Designing a minibinder against DNA polymerase III subunit chi

A protein surface that mixes oily and charged groups poses a double problem: a binder must cover the nonpolar parts without stranding charges or hydrogen-bonding groups away from water. The target here was such a case, DNA polymerase III subunit chi from a Porticoccaceae bacterium, and the binder had 66 residues. Nothing was measured in the lab; all structures were predicted, and each effect was judged from the computed interface.

Target sequence: MTRIDFKKFNNNEVCISGFIYNFIKSNYLRKNPVLCLVPSEEIKEKISNILWTQEPASFLPHSTSRTKELINISDKPEPLDHSNLLINFNEKSCDWFSRFDSVTEIIISDPTNIKAKQKSYTHYKRFGYEVAFEDLTVINS

Starting binder: SLRVEVEIDDDDGKEEITFYKDGRTLTLEVDDNGNYVLRIKDSDDDEYEYILNDKQVEYYRSIAEQ

A model of the two together, with the target as the first chain:
């Protein structure tokens, strides 16, 4: 049964970048496939750049194409044959989330994003999924 | 810690830059088609290869110069 984790950040790009890099890195080291779903080409490039440059010579192998690899970053609402970890930057939950072992929902401190993520949270809880929440806005900046 | 080695091929003058970090080996080189390629061998001996764009080449070269 899919585990749902919500991670809430302030609008500090440094904090978000650090978390995303380390979270994807930990899965890469375990060879656990990751699909990172993003809302636009611009955000896809930002996440890809994080994986390229977060630390000197720290590149994490990934693809931004529609060909499945261990780590994919995609701005299309398609699962790309992934079934392990979904990281969702989109405001809306994915209709096909239940094919995954784990879903991490990213909440940014924007009123529209928070409202959309609250709807997703209620939806998951109502259908009996295991849901965790971590407020990372209190991490020292 | 990061270690960097630079090697220049005696025959064609082509440069190979190797980065060693966290049990991984990253090699920046030019392939037979003139593309800059980053080859990665991770700590599990899995291998990856990516053709770099100009910004990515500049980034890795700047690291090697430090």
């Amino acid at each position: 049964m899919t585990r749902i984790d919500f991670k809430k950040f302030n609008n500090n790009e440094v904090c978000i970048s650090g978390f995303i890099y380390n979270f994807i890195k930990s899965n890469y080291l375990r060879k656990n496939p990751v699909l990172c779903l993003v809302p636009s080409e611009e955000i896809k490039e930002k996440i890809s750049n994080i994986l390229w440059t977060q630390e000197p010579a720290s590149f994490l192998p990934h693809s931004t194409s529609r060909t499945k690899e261990l780590i994919n970053i995609s701005d299309k609402p398609e699962p790309l044959d992934h079934s392990n970890l979904l990281i969702n930057f989109n405001e809306k939950s994915c209709d096909w989330f239940s094919r995954f072992d784990s879903v991490t929902e990213i909440i940014i401190s924007d009123p529209t994003n928070i409202k959309a993520k609250q709807k997703s949270y209620t939806h998951y809880k109502r259908f009996g999924y295991e849901v965790a929440f971590e407020d990372l806005t209190v991490i020292n900046s | 810690s990061l270690r960097v080695e630079v090697e220049i091929d005696d025959d064609d003058g082509k440069e190979e830059i190797t980065f060693y970090k966290d049990g991984r080996t990253l090699t920046l080189e030019v392939d037979d088609n003139g593309n800059y390629v980053l080859r990665i061998k991770d700590s599990d001996d899995d291998e990856y290869e990516y053709i770099l764009n100009d910004k990515q080449v500049e980034y890795y070269r700047s690291i090697a110069e430090q």

Each round applied swaps to the best binder so far, called the reference. The starting design had no reliable placement on the target, so its residues had no assignable contacts.

Round 1 combined R24E, a charge reversal in the binder's third strand, with D42A, which removed a carboxylate from the fourth. The modelled interface deteriorated. The binder remained unplaced, and neither swap could be blamed individually.

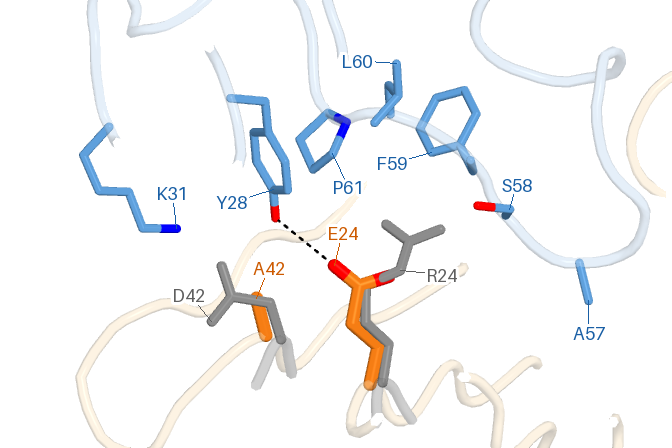
R24E and D42A near target Tyr28, Lys31 and Phe59, with old side chains in gray, new ones in orange and target residues in blue. The close-ups each come from a single predicted structure, whose polar contacts are dashed; the discussion ignores those that don't recur across predictions.

Round 2 tried Q56A, trimming a glutamine in the binder's helix to a methyl group. This made the modelled interface deteriorate. With no trustworthy pose on either side of the swap, contacts offered no explanation.

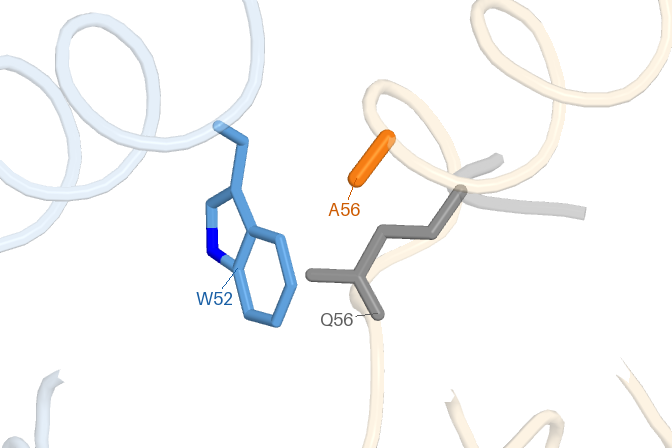
Q56A with target Trp52.

In round 3, L2F put a ring near the binder's N-terminus and F19Y added a hydroxyl in the second strand. The modelled interface was about as good as before, and both were dropped. Binder Phe2 did lie against target Pro56 and Ala57, and binder Tyr19 against Ala57, but these contacts brought no net gain.

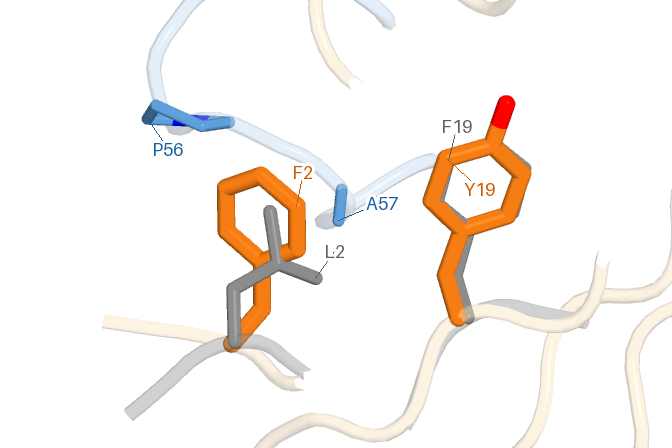
L2F and F19Y beside target Pro56 and Ala57.

Round 4 removed a hydroxyl from the binder's helix with Y60F. Little changed in the modelled interface, and the binder's position was still uncertain.

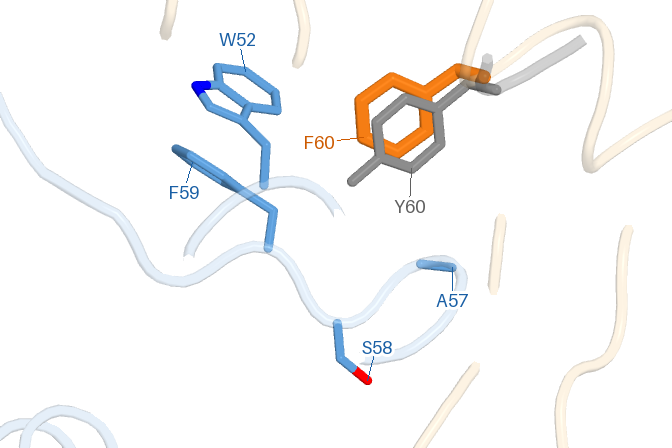
Y60F with target Trp52, Ala57, Ser58 and Phe59.

Round 5 tested D44G, exchanging an acidic binder loop residue for flexible glycine. The modelled interface held level, again without a dependable pose.

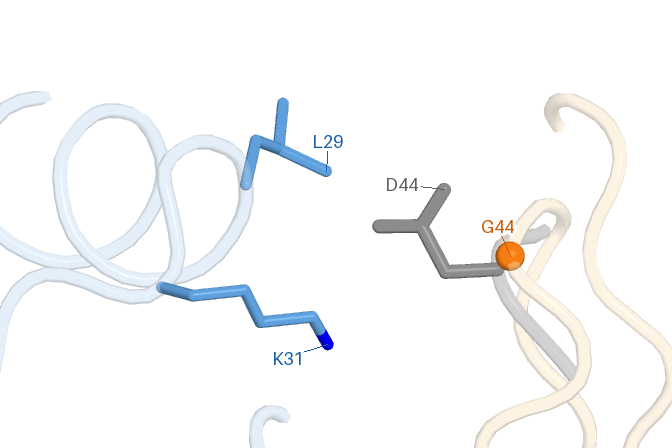
D44G near target Leu29 and Lys31.

Round 6 lengthened that same acid with D44E and replaced a fifth-strand aromatic with Y50V. The pair left the modelled interface much as it was. An unplaced binder could say little about either position, and the starting design remained the reference.

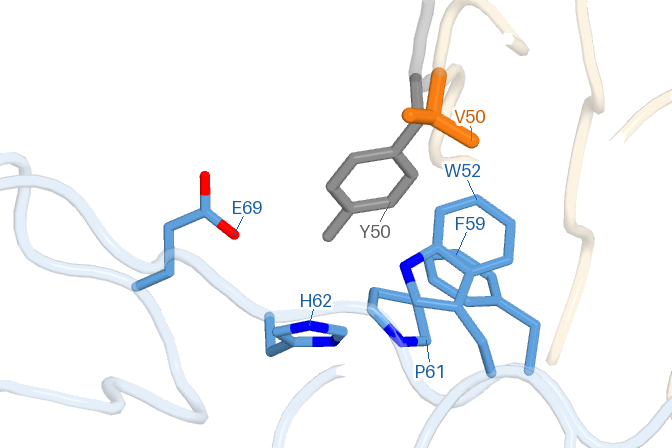
Y50V with target Phe59, Pro61, His62 and Glu69.

Round 7 made the swap R24M, replacing the third strand's arginine with a flexible, uncharged chain. The modelled interface improved, and this became the reference. The binder now had a defined position, with its Met24 lightly brushing target Tyr28, Phe59 and Pro61. These rings probably tolerated a nonpolar neighbour better than a charge that was costly to bury, a reading also consistent with the glutamate of round 1.

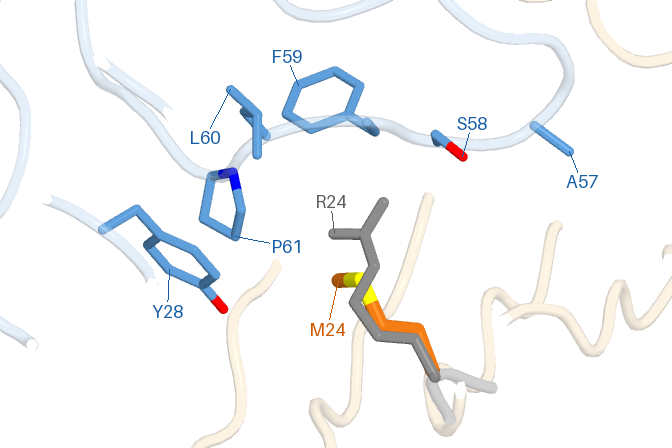
R24M among target Tyr28, Phe59 and Pro61.

Round 8 introduced Y59H in the helix, where binder Tyr59 rested on target Trp52 and Thr53. The modelled interface deteriorated sharply. The binder lost its reliable placement, perhaps because this reference depended on contact that the smaller, more polar ring could not supply.

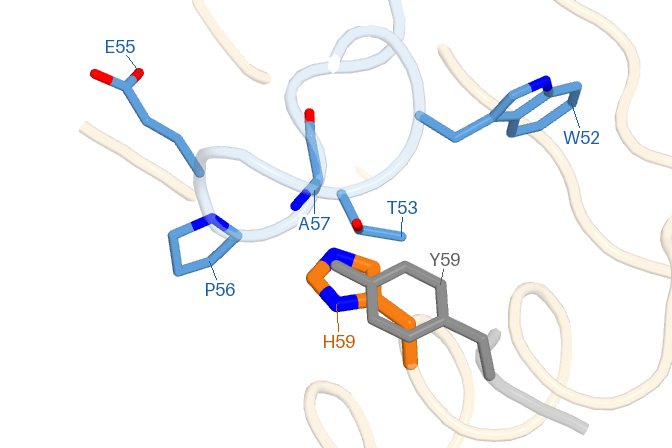
Y59H beside target Trp52 and Thr53.

Round 9 paired two helix swaps, K55P and I63V. Binder Lys55 had grazed target Trp52, while binder Ile63 sat against target Pro56 and Ala57. Together they caused the modelled interface to deteriorate. Binder Pro55 made no lasting contact and Val63 only just reached its partners. Target Trp52 lost binder Tyr59 and met binder Leu38, Leu52 and Tyr60 instead. Proline may have disturbed the helix, or valine may have been too short; the pairing left this open.

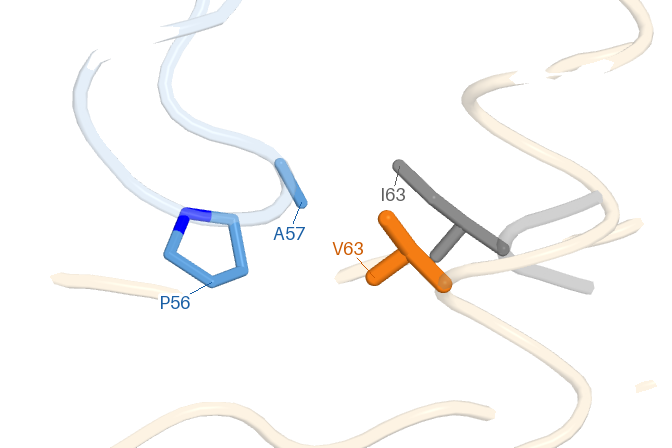
I63V with target Pro56 and Ala57.

Round 10 applied K21N in the second strand, where binder Lys21 hydrogen-bonded to the backbone of target Pro56. The modelled interface improved, and the swap joined R24M in the reference. Binder Asn21 kept that bond, while binder Leu26 reached target Ser58, binder Tyr48 reached target Tyr28, and binder Tyr60 bonded to the Ser58 backbone. An unfavorable approach between binder Asp22 and target Glu55 disappeared, as did binder Tyr59's contact with target Thr53. The shorter, neutral amide seemingly let the binder settle into a better position.

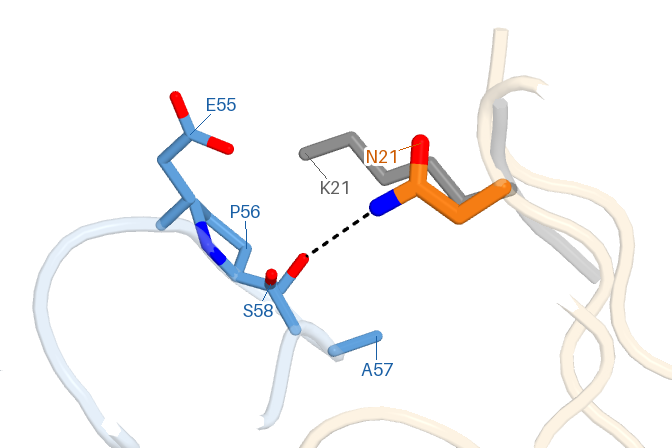
K21N alongside target Glu55, Pro56, Ala57 and Ser58.

Round 11 tested Q56I at the helix glutamine, which by now lay against target Trp52. A large deterioration of the modelled interface followed, and no reliable pose remained. Since alanine had also done worse here, glutamine's reach or polar tip probably mattered more than added hydrophobicity.

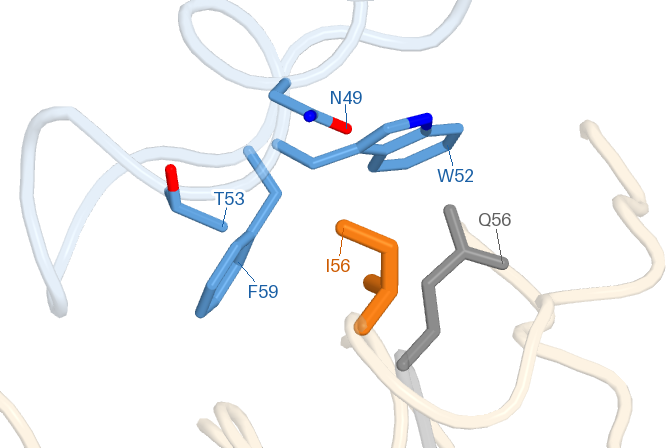
Q56I near target Asn49, Trp52, Thr53 and Phe59.

Round 12 took one methyl group from the fourth strand with I40V, where binder Ile40 contacted target Phe59 and Pro61. The modelled interface deteriorated severely. The binder could no longer be placed with confidence, suggesting that a close fit against these two rings helped hold it in position.

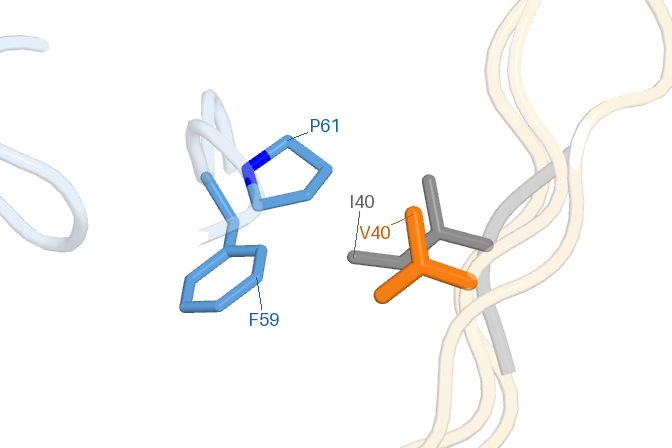
I40V facing target Phe59 and Pro61.

Round 13 tried Y59H on the reference containing Asn21, in which binder Tyr59 touched only target Trp52. Here too the modelled interface deteriorated greatly. Binder His59 met target Thr53 instead, and three other contacts vanished: binder Asn21 with the target Pro56 backbone, binder Tyr48 with target Tyr28, and binder Tyr50 with target His62. The swap apparently shifted the whole binder.

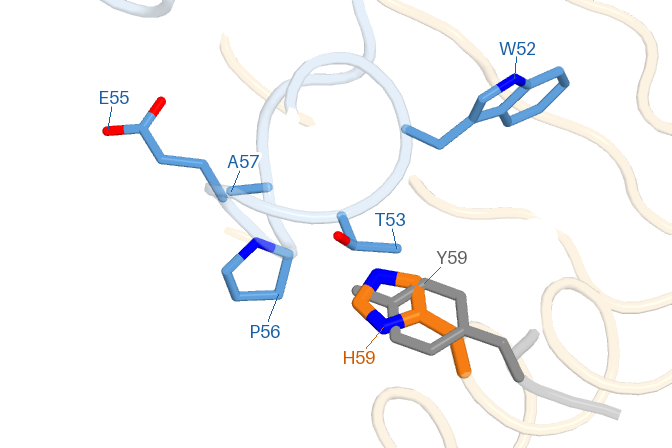
Y59H with target Trp52, Thr53 and the Glu55 to Ala57 stretch.

Round 14 combined Y59H with G23D. Binder Tyr59 lay on target Trp52, and Gly23, in a binder loop, had no consistent partner. The modelled interface improved greatly, and both swaps entered the reference. Binder Asp23 formed a salt bridge with target Lys25 and touched target Leu29, though it also came near the like charge of target Glu55. Binder His59 contacted both Trp52 and Thr53. Binder Met24 settled onto target Phe59 and binder Leu26 onto target Ala57, while binder Asn21 lost its bond to Pro56.

Only Asp23 separated this design from that of round 13, so its salt bridge plausibly anchored an arrangement in which histidine fitted. Whether histidine itself helped was unresolved, because G23D was never tested alone.

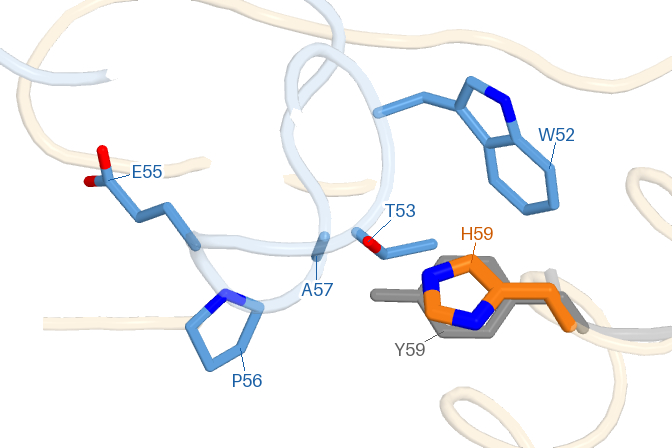
Y59H shown against target Trp52, Thr53 and Pro56.

Round 15 made the swaps D23E and H59Y, lengthening the acid that paired with target Lys25 and restoring tyrosine against target Trp52 and Thr53. The modelled interface deteriorated markedly. Binder Glu23 kept the salt bridge and the nearby Glu55 charge but lost target Leu29, while binder Tyr59 touched the same partners as histidine. Binder Leu26 moved from target Ser58 to Phe59, binder Met24 left Phe59, and binder Tyr60 lost its bond to Ser58. A salt bridge alone was evidently insufficient, although either swap could have spoiled the fit.

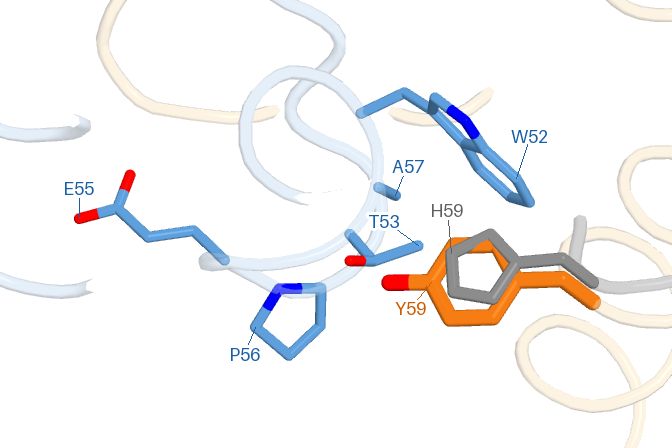
H59Y beside target Trp52 and Thr53.

Round 16 joined I40V to Y48G in the fifth strand. Binder Ile40 had covered target Phe59 and Pro61, and binder Tyr48 target Tyr28 and Pro61. The result was a steep deterioration of the modelled interface. Binder Val40 retained both partners, but Gly48 had none, and binder Tyr50 lost its hydrogen bonds to target His62 and Glu69. Small gains around binder positions 23 to 26 did not compensate. Removing the ring probably uncovered nonpolar surface, and glycine may have loosened the strand, but I40V had been damaging by itself earlier.

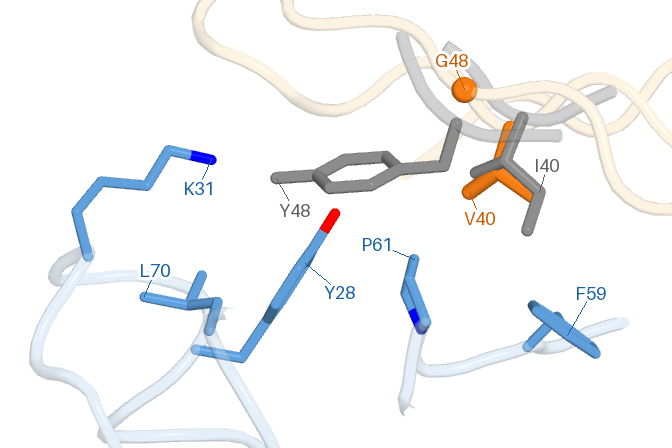
I40V and Y48G with target Tyr28, Phe59 and Pro61.

Round 17 paired D32K, at a binder loop position with no steady target contact, with Y60F. Binder Tyr60 lay against target Ala57 and Phe59 and bonded to the Ser58 backbone. The modelled interface was essentially unchanged, so the reference stayed. Binder Lys32 found no partner, Phe60 lost the hydrogen bond but touched all three residues, and binder Leu26 gained target Phe59. As round 4 had hinted, the hydroxyl seemed dispensable.

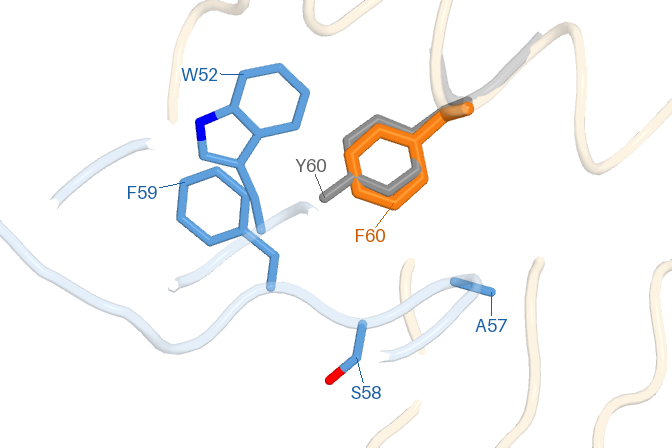
Y60F next to target Ala57, Ser58 and Phe59.

Round 18 tested D42Y. Binder Asp42 touched and hydrogen-bonded to target Tyr28 and formed a salt bridge with target Lys31. The modelled interface deteriorated drastically, leaving no credible pose. Tyrosine probably both crowded the site and removed the charge that complemented the lysine.

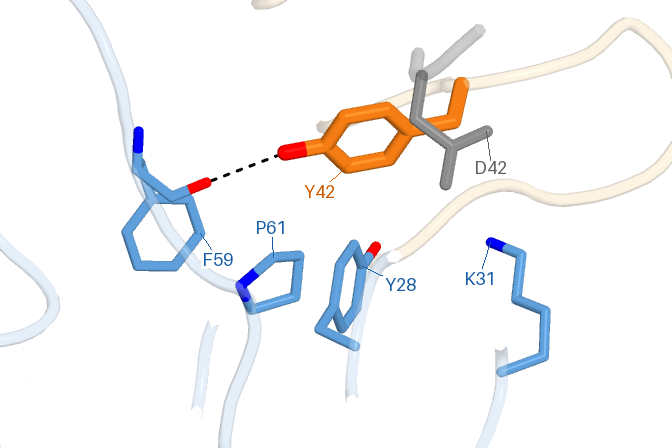
D42Y with target Tyr28 and Lys31.

The best design overall was that of round 14, carrying K21N, G23D, R24M and Y59H. Its modelled interface was confident and far better than that of the start.

Final binder: SLRVEVEIDDDDGKEEITFYNDDMTLTLEVDDNGNYVLRIKDSDDDEYEYILNDKQVEHYRSIAEQ

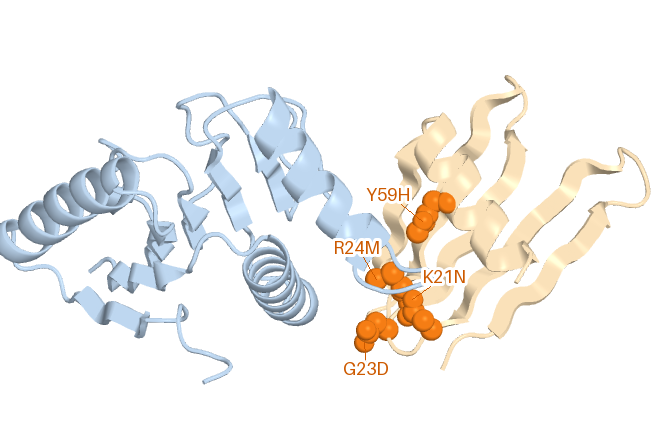
The whole final complex, with the target in pale blue, the binder in pale orange and side chains that differ from the start as orange spheres.

The predictions favored nonpolar cover for the target loop from Ala57 to Pro61. Binder Met24, Leu38, Ile40, Tyr48, Tyr50 and Tyr60 surrounded target Phe59 and Pro61, while binder Leu2, Phe19, Leu26 and Ile63 met target Ala57. Position 24 did best uncharged, position 40 preferred isoleucine to valine, and position 60 accepted either tyrosine or phenylalanine.

Around that core, the predictions favored short polar side chains and acids facing the target's lysines. Binder Asn21 bonded to the target Ala57 backbone, Asp23 paired with target Lys25, and Asp42, Asp44 and Asp46 gathered around target Lys31. Target Trp52 was best served by binder Gln56 together with His59, the latter only when Asp23 was present. The changes to avoid were shrinking the core side chains, replacing Gln56 with alanine or isoleucine, and putting a bulky neutral ring in place of Asp42.